How does a small helical protein grip a surface where greasy and charged side chains lie side by side? Covering the hydrocarbon is favorable, but any polar group that loses its water needs a new partner. That was the problem posed by a few strands and a loop on a putative bacterial esterase.

The target had this sequence: MKTLNPDYVKTITRLANGSPYFRHLGMVIAGLGMGEAVVELQSHDHHLQVYGNVHGGVIASLADTAIFWSCFAELDETVGITTVDLKVNYLAPVADGKLSARGRRIRLGRTLGLGEAEILNGEGKLVAHGTSSVIVLPGFHFPGSPKLPPKFL

The starting design was a minibinder of 66 residues: GEEERKEQFREALRERMPDEEPDEAIVDEALEIVMDDFGDDDEILDSPIFDIGNHYVIAYQLVKNR

Co-folded model of the target and the binder:
């Protein structure tokens, strides 16, 4: 079984957390392991929809991101993924507080992949569940690969 | 069995691509992709949560667009 290099995890997490969309929403990867990712967000006024709850698009962004990174983390250095679908079941409203998305790889085959996410509020209550289908892409190079530590020990 | 999964595949294509008559050679190849990736996991293939019909469509389109 492959083991993620902690230096790789620190570097890729910093890159992702510094990216424009992550900065815009305030999303951060808080944990990244083989087949797992935790993405967190502190809600603020700019996340709210017209009725004062956290917008469903914010929750969907958390699910999409957590699933993507849970799958990407497990792949070889020259293999990537692209998302084909995302389905989110919104189970409870969120008025404020911290959100945590726990992404889990369900299956990664040669061509197709499947992941899921649970989104929890600050009390640990499940507020949404997501699933996503991905296509596995051979020959992928992350932009900055020459400067990244090895992905696996 | 395999014939049962192939018929489920065709059903999914008809539902999701109703204006297209499936090419059986593409169906055969695309079904192998799905079965190679998920074939021994009936919990995934029969899941009420995961939409396996969408994976059939994805595999079909991948083979078709080669």
């Amino acid at each position: 079984m492959k083991t993620l290099n902690p230096d790789y995890v620190k570097t890729i997490t910093r890159l992702a957390n510094g990216s424009p969309y992550f900065r815009h929403l305030g999303m951060v990867i808080a944990g990244l392991g083989m087949g797992e990712a935790v993405v967190e967000l502190q809600s603020h006024d700019h996340h709210l929809q017209v009725y004062g709850n956290v917008h469903g698009g914010v929750i969907a962004s958390l699910a999409d991101t957590a699933i993507f990174w849970s799958c990407f983390a497990e792949l070889d250095e020259t293999v990537g993924i692209t998302t084909v679908d995302l389905k989110v079941n919104y189970l409870a409203p969120v008025a404020d507080g911290k959100l945590s998305a726990r992404g889990r790889r369900i299956r990664l085959g040669r061509t197709l992949g499947l992941g899921e996410a649970e989104i929890l509020n600050g009390e640990g209550k499940l507020v949404a569940h997501g699933t996503s289908s991905v296509i596995v892409l051979p020959g992928f190079h992350f932009p900055g690969s020459p400067k990244l530590p090895p992905k696996f020990l | 069995g395999e014939e049962e999964r192939k018929e489920q595949f065709r059903e999914a294509l008809r539902e999701r691509m109703p204006d297209e008559e499936p090419d059986e050679a593409i169906v055969d190849e695309a079904l192998e992709i799905v079965m190679d990736d998920f074939g021994d996991d009936d919990e995934i293939l029969d899941s009420p949560i995961f939409d396996i019909g969408n994976h059939y469509v994805i595999a079909y389109q991948l083979v078709k667009n080669r």

Every effect we will discuss came from scoring the interface of a predicted structure, so both structures and outcomes were computed rather than measured. Each mutant was made from, and compared with, the best design so far, which I will call the template. The first template had no reliably predicted position on the target.

## Mutant 1

We began with I33Q/I44W, in binder helices 2 and 3, and predicted binding was reduced. One isoleucine became polar and the other became a bulky aromatic. Neither design was placed with confidence, so contacts could not explain the result, and neither replacement could be blamed alone.

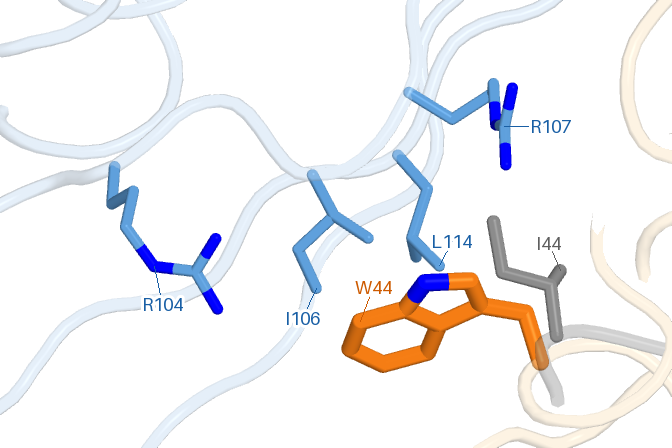
I44W with target R104, I106, R107 and L114, showing the old side chain in gray, the new in orange and target residues in blue. Each close-up shows one of several predicted models, with close polar atoms joined by dashes; the text counts only contacts that most of the models share.

## Mutant 2

F9L, in helix 1, left predicted binding essentially unchanged. The aromatic ring gave way to a smaller hydrophobic group, which found no consistent partner on the target. The starting design remained the template.

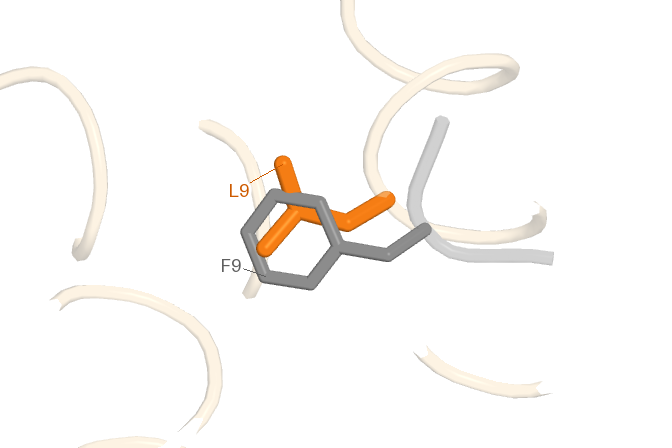
F9L, with no target residue near enough to draw.

## Mutant 3

Predicted binding was reduced by F38L/I49V. Both replacements trimmed hydrophobic side chains, one in helix 2 and one in a binder loop. Some packing may have been lost, but the binder's placement was too uncertain to say where.

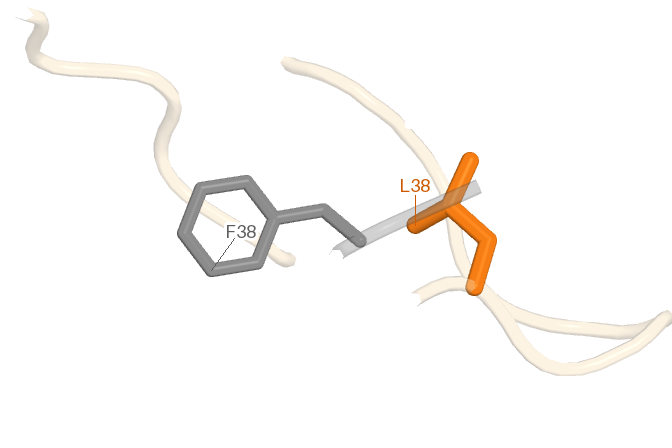
F38L, with the old binder overlaid on the new pose and no target residue in range.

## Mutant 4

I33Q/I49A reduced predicted binding as well. It removed hydrocarbon from helix 2 and the loop, again without a trustworthy pose. I33Q had now appeared in two unfavorable pairs, though never alone.

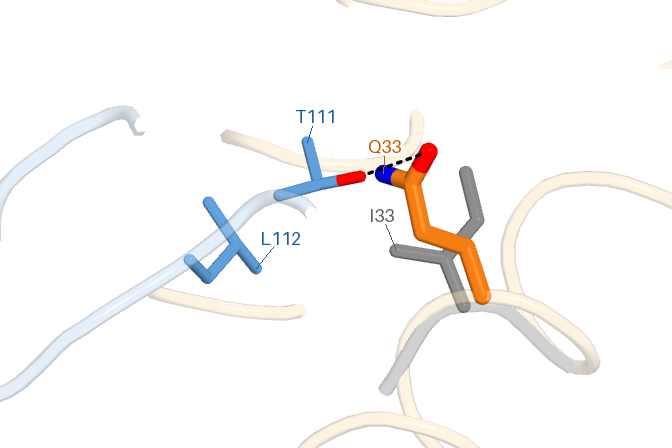
I33Q with target T111 and L112.

## Mutant 5

With D37W/D41W, predicted binding was reduced. Two small acids, in helix 2 and the following loop, became large, uncharged rings. Size and charge changed together, and no dependable contacts showed which mattered.

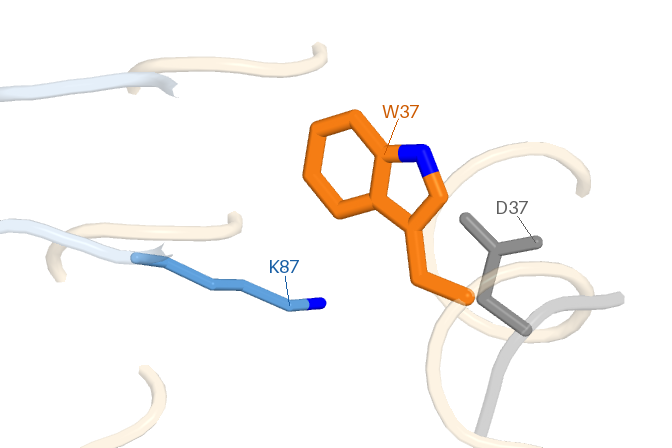
D37W and target K87, with the old binder overlaid on the new pose.

## Mutant 6

The single replacement D37I reduced predicted binding. The pose remained uncertain, but this time the effect belonged to one position. We can infer that the aspartate in helix 2 offered something a branched hydrocarbon could not, perhaps its charge or its hydrogen bonding.

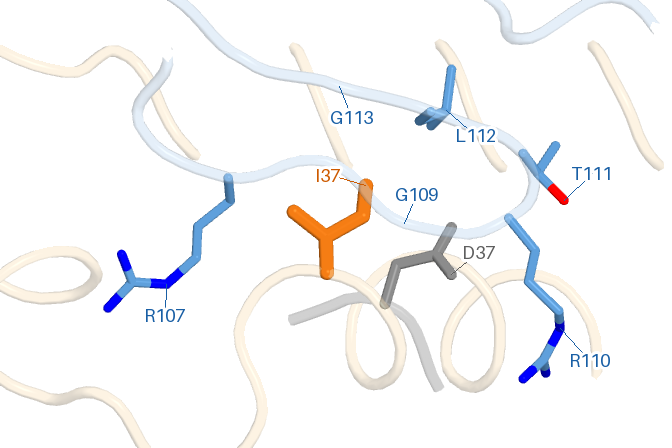
D37I with target R107 and G109 through G113.

## Mutant 7

After F38R/F50L, predicted binding was about the same. In helix 2, R38 lay against target L108, and their backbones shared a hydrogen bond. In the binder loop, L50 touched target I106 and E116. Identifiable contacts were therefore no guarantee of a better design, and the pair was not kept.

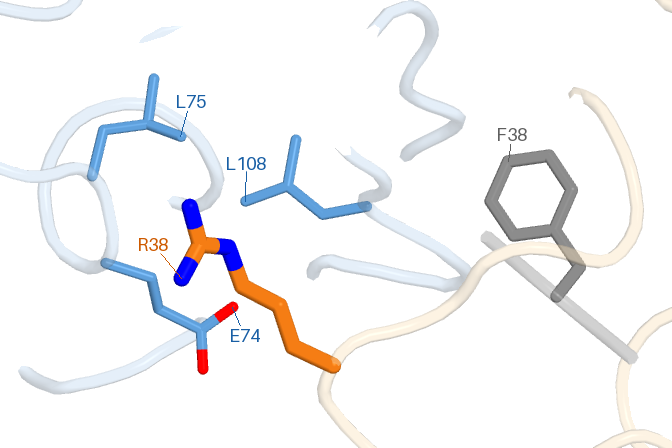
F38R and target E74, L75 and L108, with the old binder overlaid on the new pose.

## Mutant 8

F38Y/I58V made no appreciable difference to predicted binding. It added a hydroxyl to the ring in helix 2 and removed one carbon in helix 4. Like the template, this mutant had no settled position on the target.

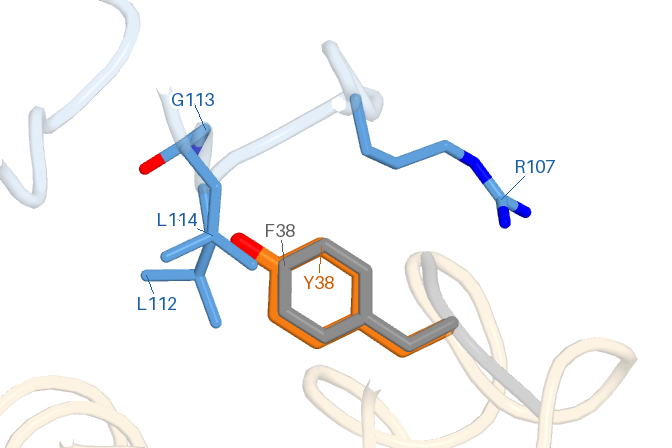
F38Y with target R107, L112, G113 and L114.

## Mutant 9

I44L, in helix 3, greatly improved predicted binding. Where the template's placement had been uncertain, L44 now rested against target R107, whose long side chain offers hydrocarbon as well as charge.

Leucine and isoleucine are isomers, so the likely explanation was shape. Moving the branch away from the backbone may have let the side chain fit against the arginine, and leucine also sits more comfortably in a helix. This mutant became the template.

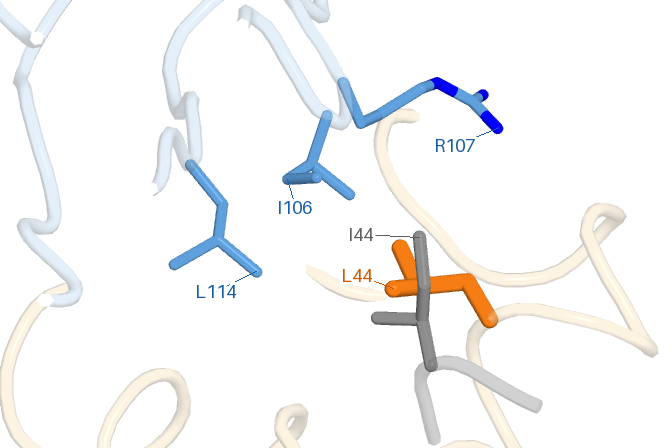
I44L with target I106, R107 and L114.

## Mutant 10

On that template, I49V left predicted binding effectively unchanged. The loop residue traded its contact with target I106 for one with T131, while binder H55 lost its packing against target L112. A smaller hydrophobic group seemed acceptable here, but I49 stayed.

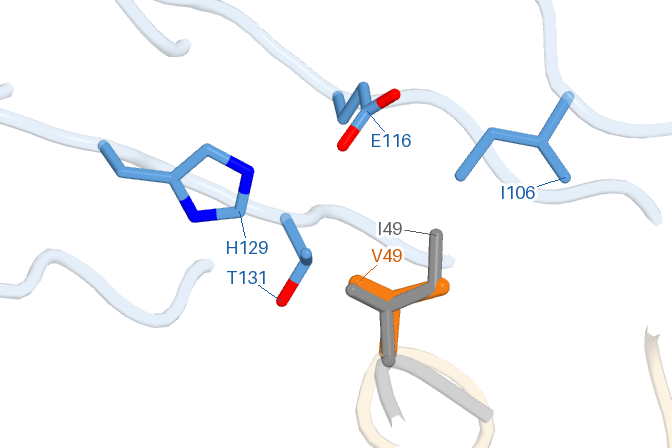
I49V with target I106, E116, H129 and T131.

## Mutant 11

I49D, at the same position, reduced predicted binding. The contact with target I106 disappeared and the aspartate found no lasting substitute, although binder F50 picked up target L114. Since valine had been tolerated, the trouble was probably the charge: a carboxylate is a poor neighbor for target I106 and could be repelled by nearby E116.

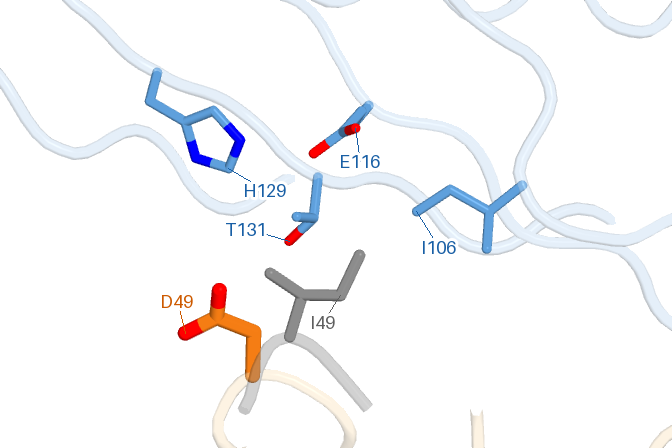
I49D with target I106, E116, H129 and T131.

## Mutant 12

Predicted binding was reduced with A59L, in helix 4. Alanine had only grazed target L112, whereas leucine packed against it. Binder I49, F50 and H55 gained packing with target T131, L114 and S133, respectively, but F38 left target G113 and I49 left target I106. The extra bulk may have nudged the interface into a poorer fit.

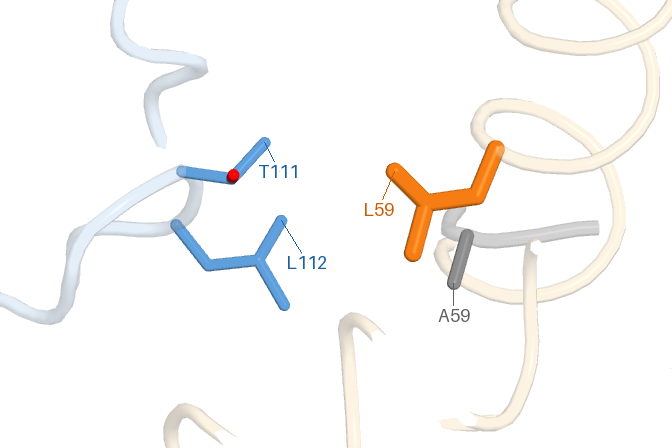
A59L with target T111 and L112.

## Mutant 13

Q8E/E32R, in helices 1 and 2, improved predicted binding. Neither position touched the target consistently, before or after, and binder H55 actually lost its packing with target L112 and its hydrogen bond to S133. The contacts did not explain the gain. Altered charge interactions within the binder were one possibility, and both replacements entered the template with their effects unseparated.

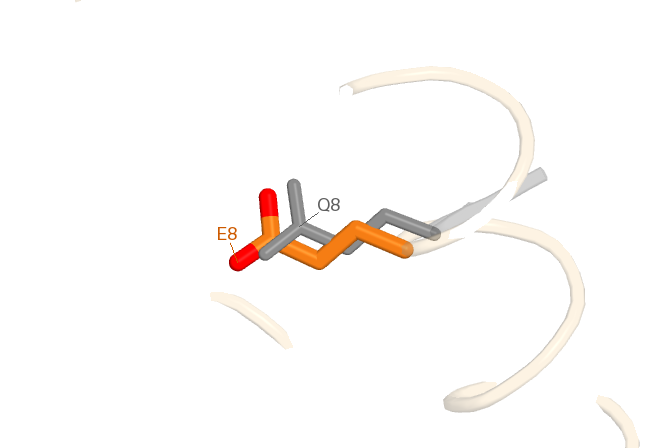
Q8E, with no target residue close enough to show.

## Mutant 14

With H55F, in helix 4, predicted binding was improved. Histidine had only brushed target L112, G113, L114 and S133, and phenylalanine settled against that same patch. A nonpolar ring plausibly suited the leucines and the room left by a glycine.

Next door, binder N54 gained a hydrogen bond to target S133. Some packing was lost, between binder D37, F38 and L44 and target L112, G113 and I106, respectively. H55F was carried forward.

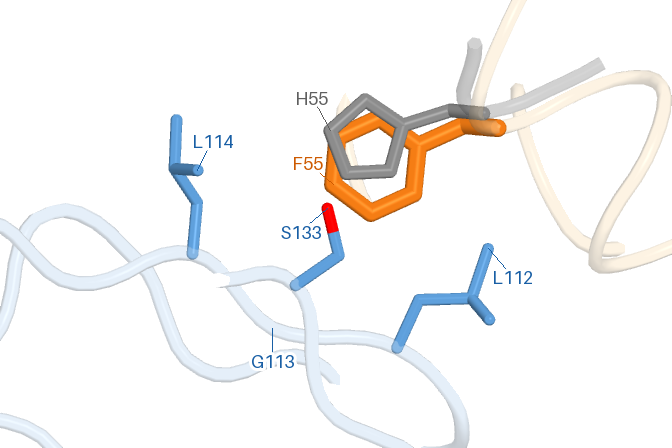
H55F with target L112, G113, L114 and S133.

## Mutant 15

D37T, in helix 2, sharply reduced predicted binding. The aspartate had nestled against target G109 and T111 and made hydrogen bonds to the backbone of R110, T111 and L112. Threonine kept a backbone hydrogen bond to target R107 and touched L112, but lost that network. Packing shifted elsewhere too: binder L44 moved from target R107 to I106, I49 left I106, and F38 and F50 met target L114.

A carboxylate can accept hydrogen bonds from several backbone NH groups at once, which a lone hydroxyl probably could not match. That reading would also fit the earlier results with isoleucine and tryptophan here.

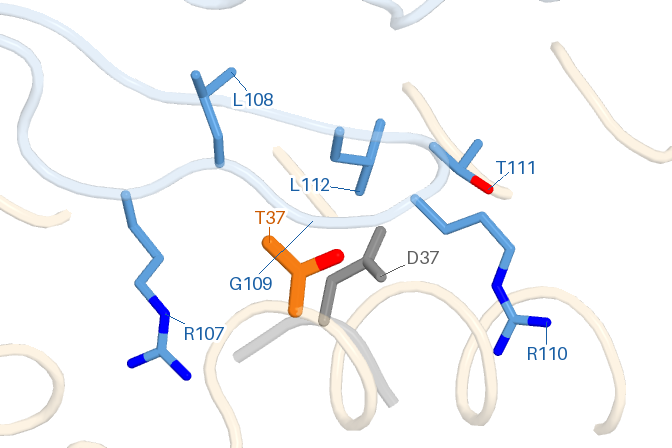
D37T with target R107 through L112.

## Mutant 16

Predicted binding held roughly steady with D40E. The aspartate, in a binder loop, had formed a salt bridge with target R107, while the longer glutamate made no persistent contact. That bridge seemed dispensable, perhaps because binder D41 also paired with the arginine. The template kept D40.

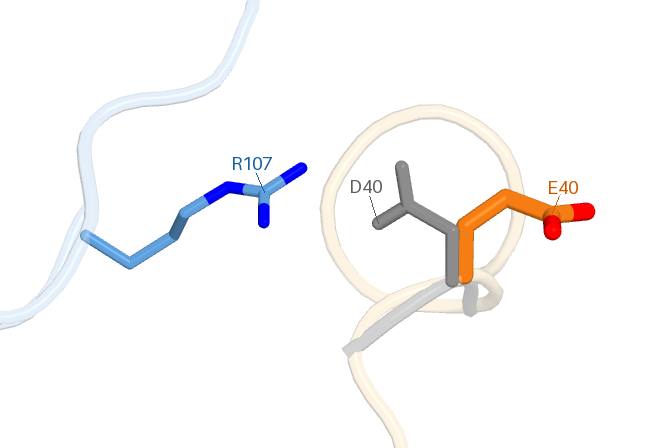
D40E with target R107.

## Mutant 17

For L44G/L62I, predicted binding was greatly reduced. Glycine gave up the packing against target R107, and binder D41 lost its salt bridge to that residue. In helix 4, L62 had skimmed target T111 and I135, and I62 packed against I135. Binder I49 and F50 also gained contacts with target E116 and L114, respectively.

Given the effect of I44L, the glycine was the likelier cause, since it removes a side chain and tends to loosen a helix. Neither replacement was tested alone, however.

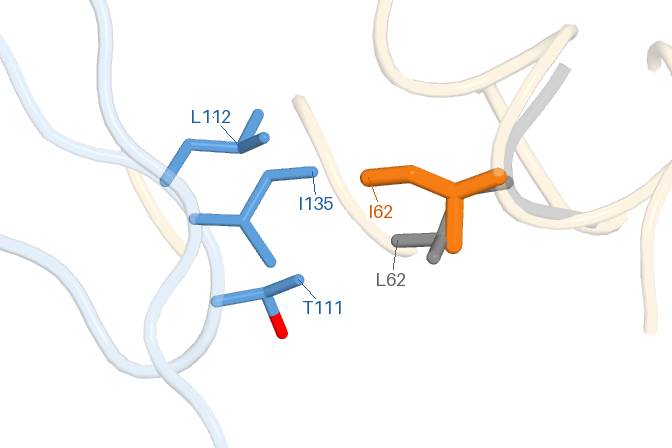
L62I with target T111, L112 and I135.

## Mutant 18

V57A, in helix 4, left predicted binding much as it was. Neither side chain engaged the target consistently, which probably explained the tolerance. The replacement was not retained.

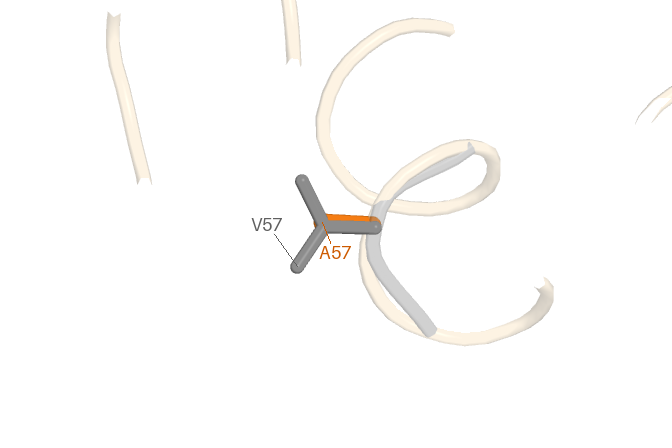
V57A, with no target residue within drawing distance.

## The design and its lessons

The best design was mutant 14, carrying Q8E/E32R/I44L/H55F. Its predicted binding was greatly improved over the start, and its interface was modelled with confidence.

Its sequence was: GEEERKEEFREALRERMPDEEPDEAIVDEALRIVMDDFGDDDELLDSPIFDIGNFYVIAYQLVKNR

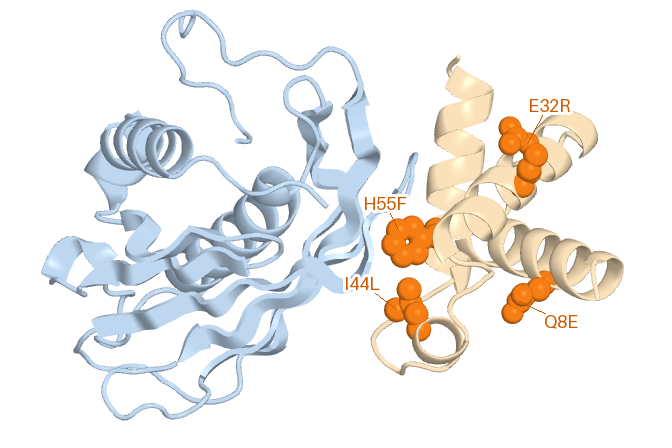
The final complex, with the target pale blue, the binder pale orange and side chains that differ from the start as orange spheres.

So what did this target want? The predictions favored an aspartate at binder position 37, reaching the backbone of target R110 through L112. They favored leucine at 44 against target R107, phenylalanine at 55 over target L112, G113, L114 and S133, and a modest hydrophobic side chain at 49.

Other modelled contacts surrounded these, mostly without being tested individually. Binder I33 and F38 covered target L112, I58 lay against target V84 and I135, and N54 made hydrogen bonds to target D85 and S133. Binder acids met the target's arginines, D36 pairing with R110, and D40 and D41 with R107.

The predictions argued against giving up the carboxylate at 37, putting an acid at 49 or enlarging 59 to leucine, and probably against stripping the side chain from 44.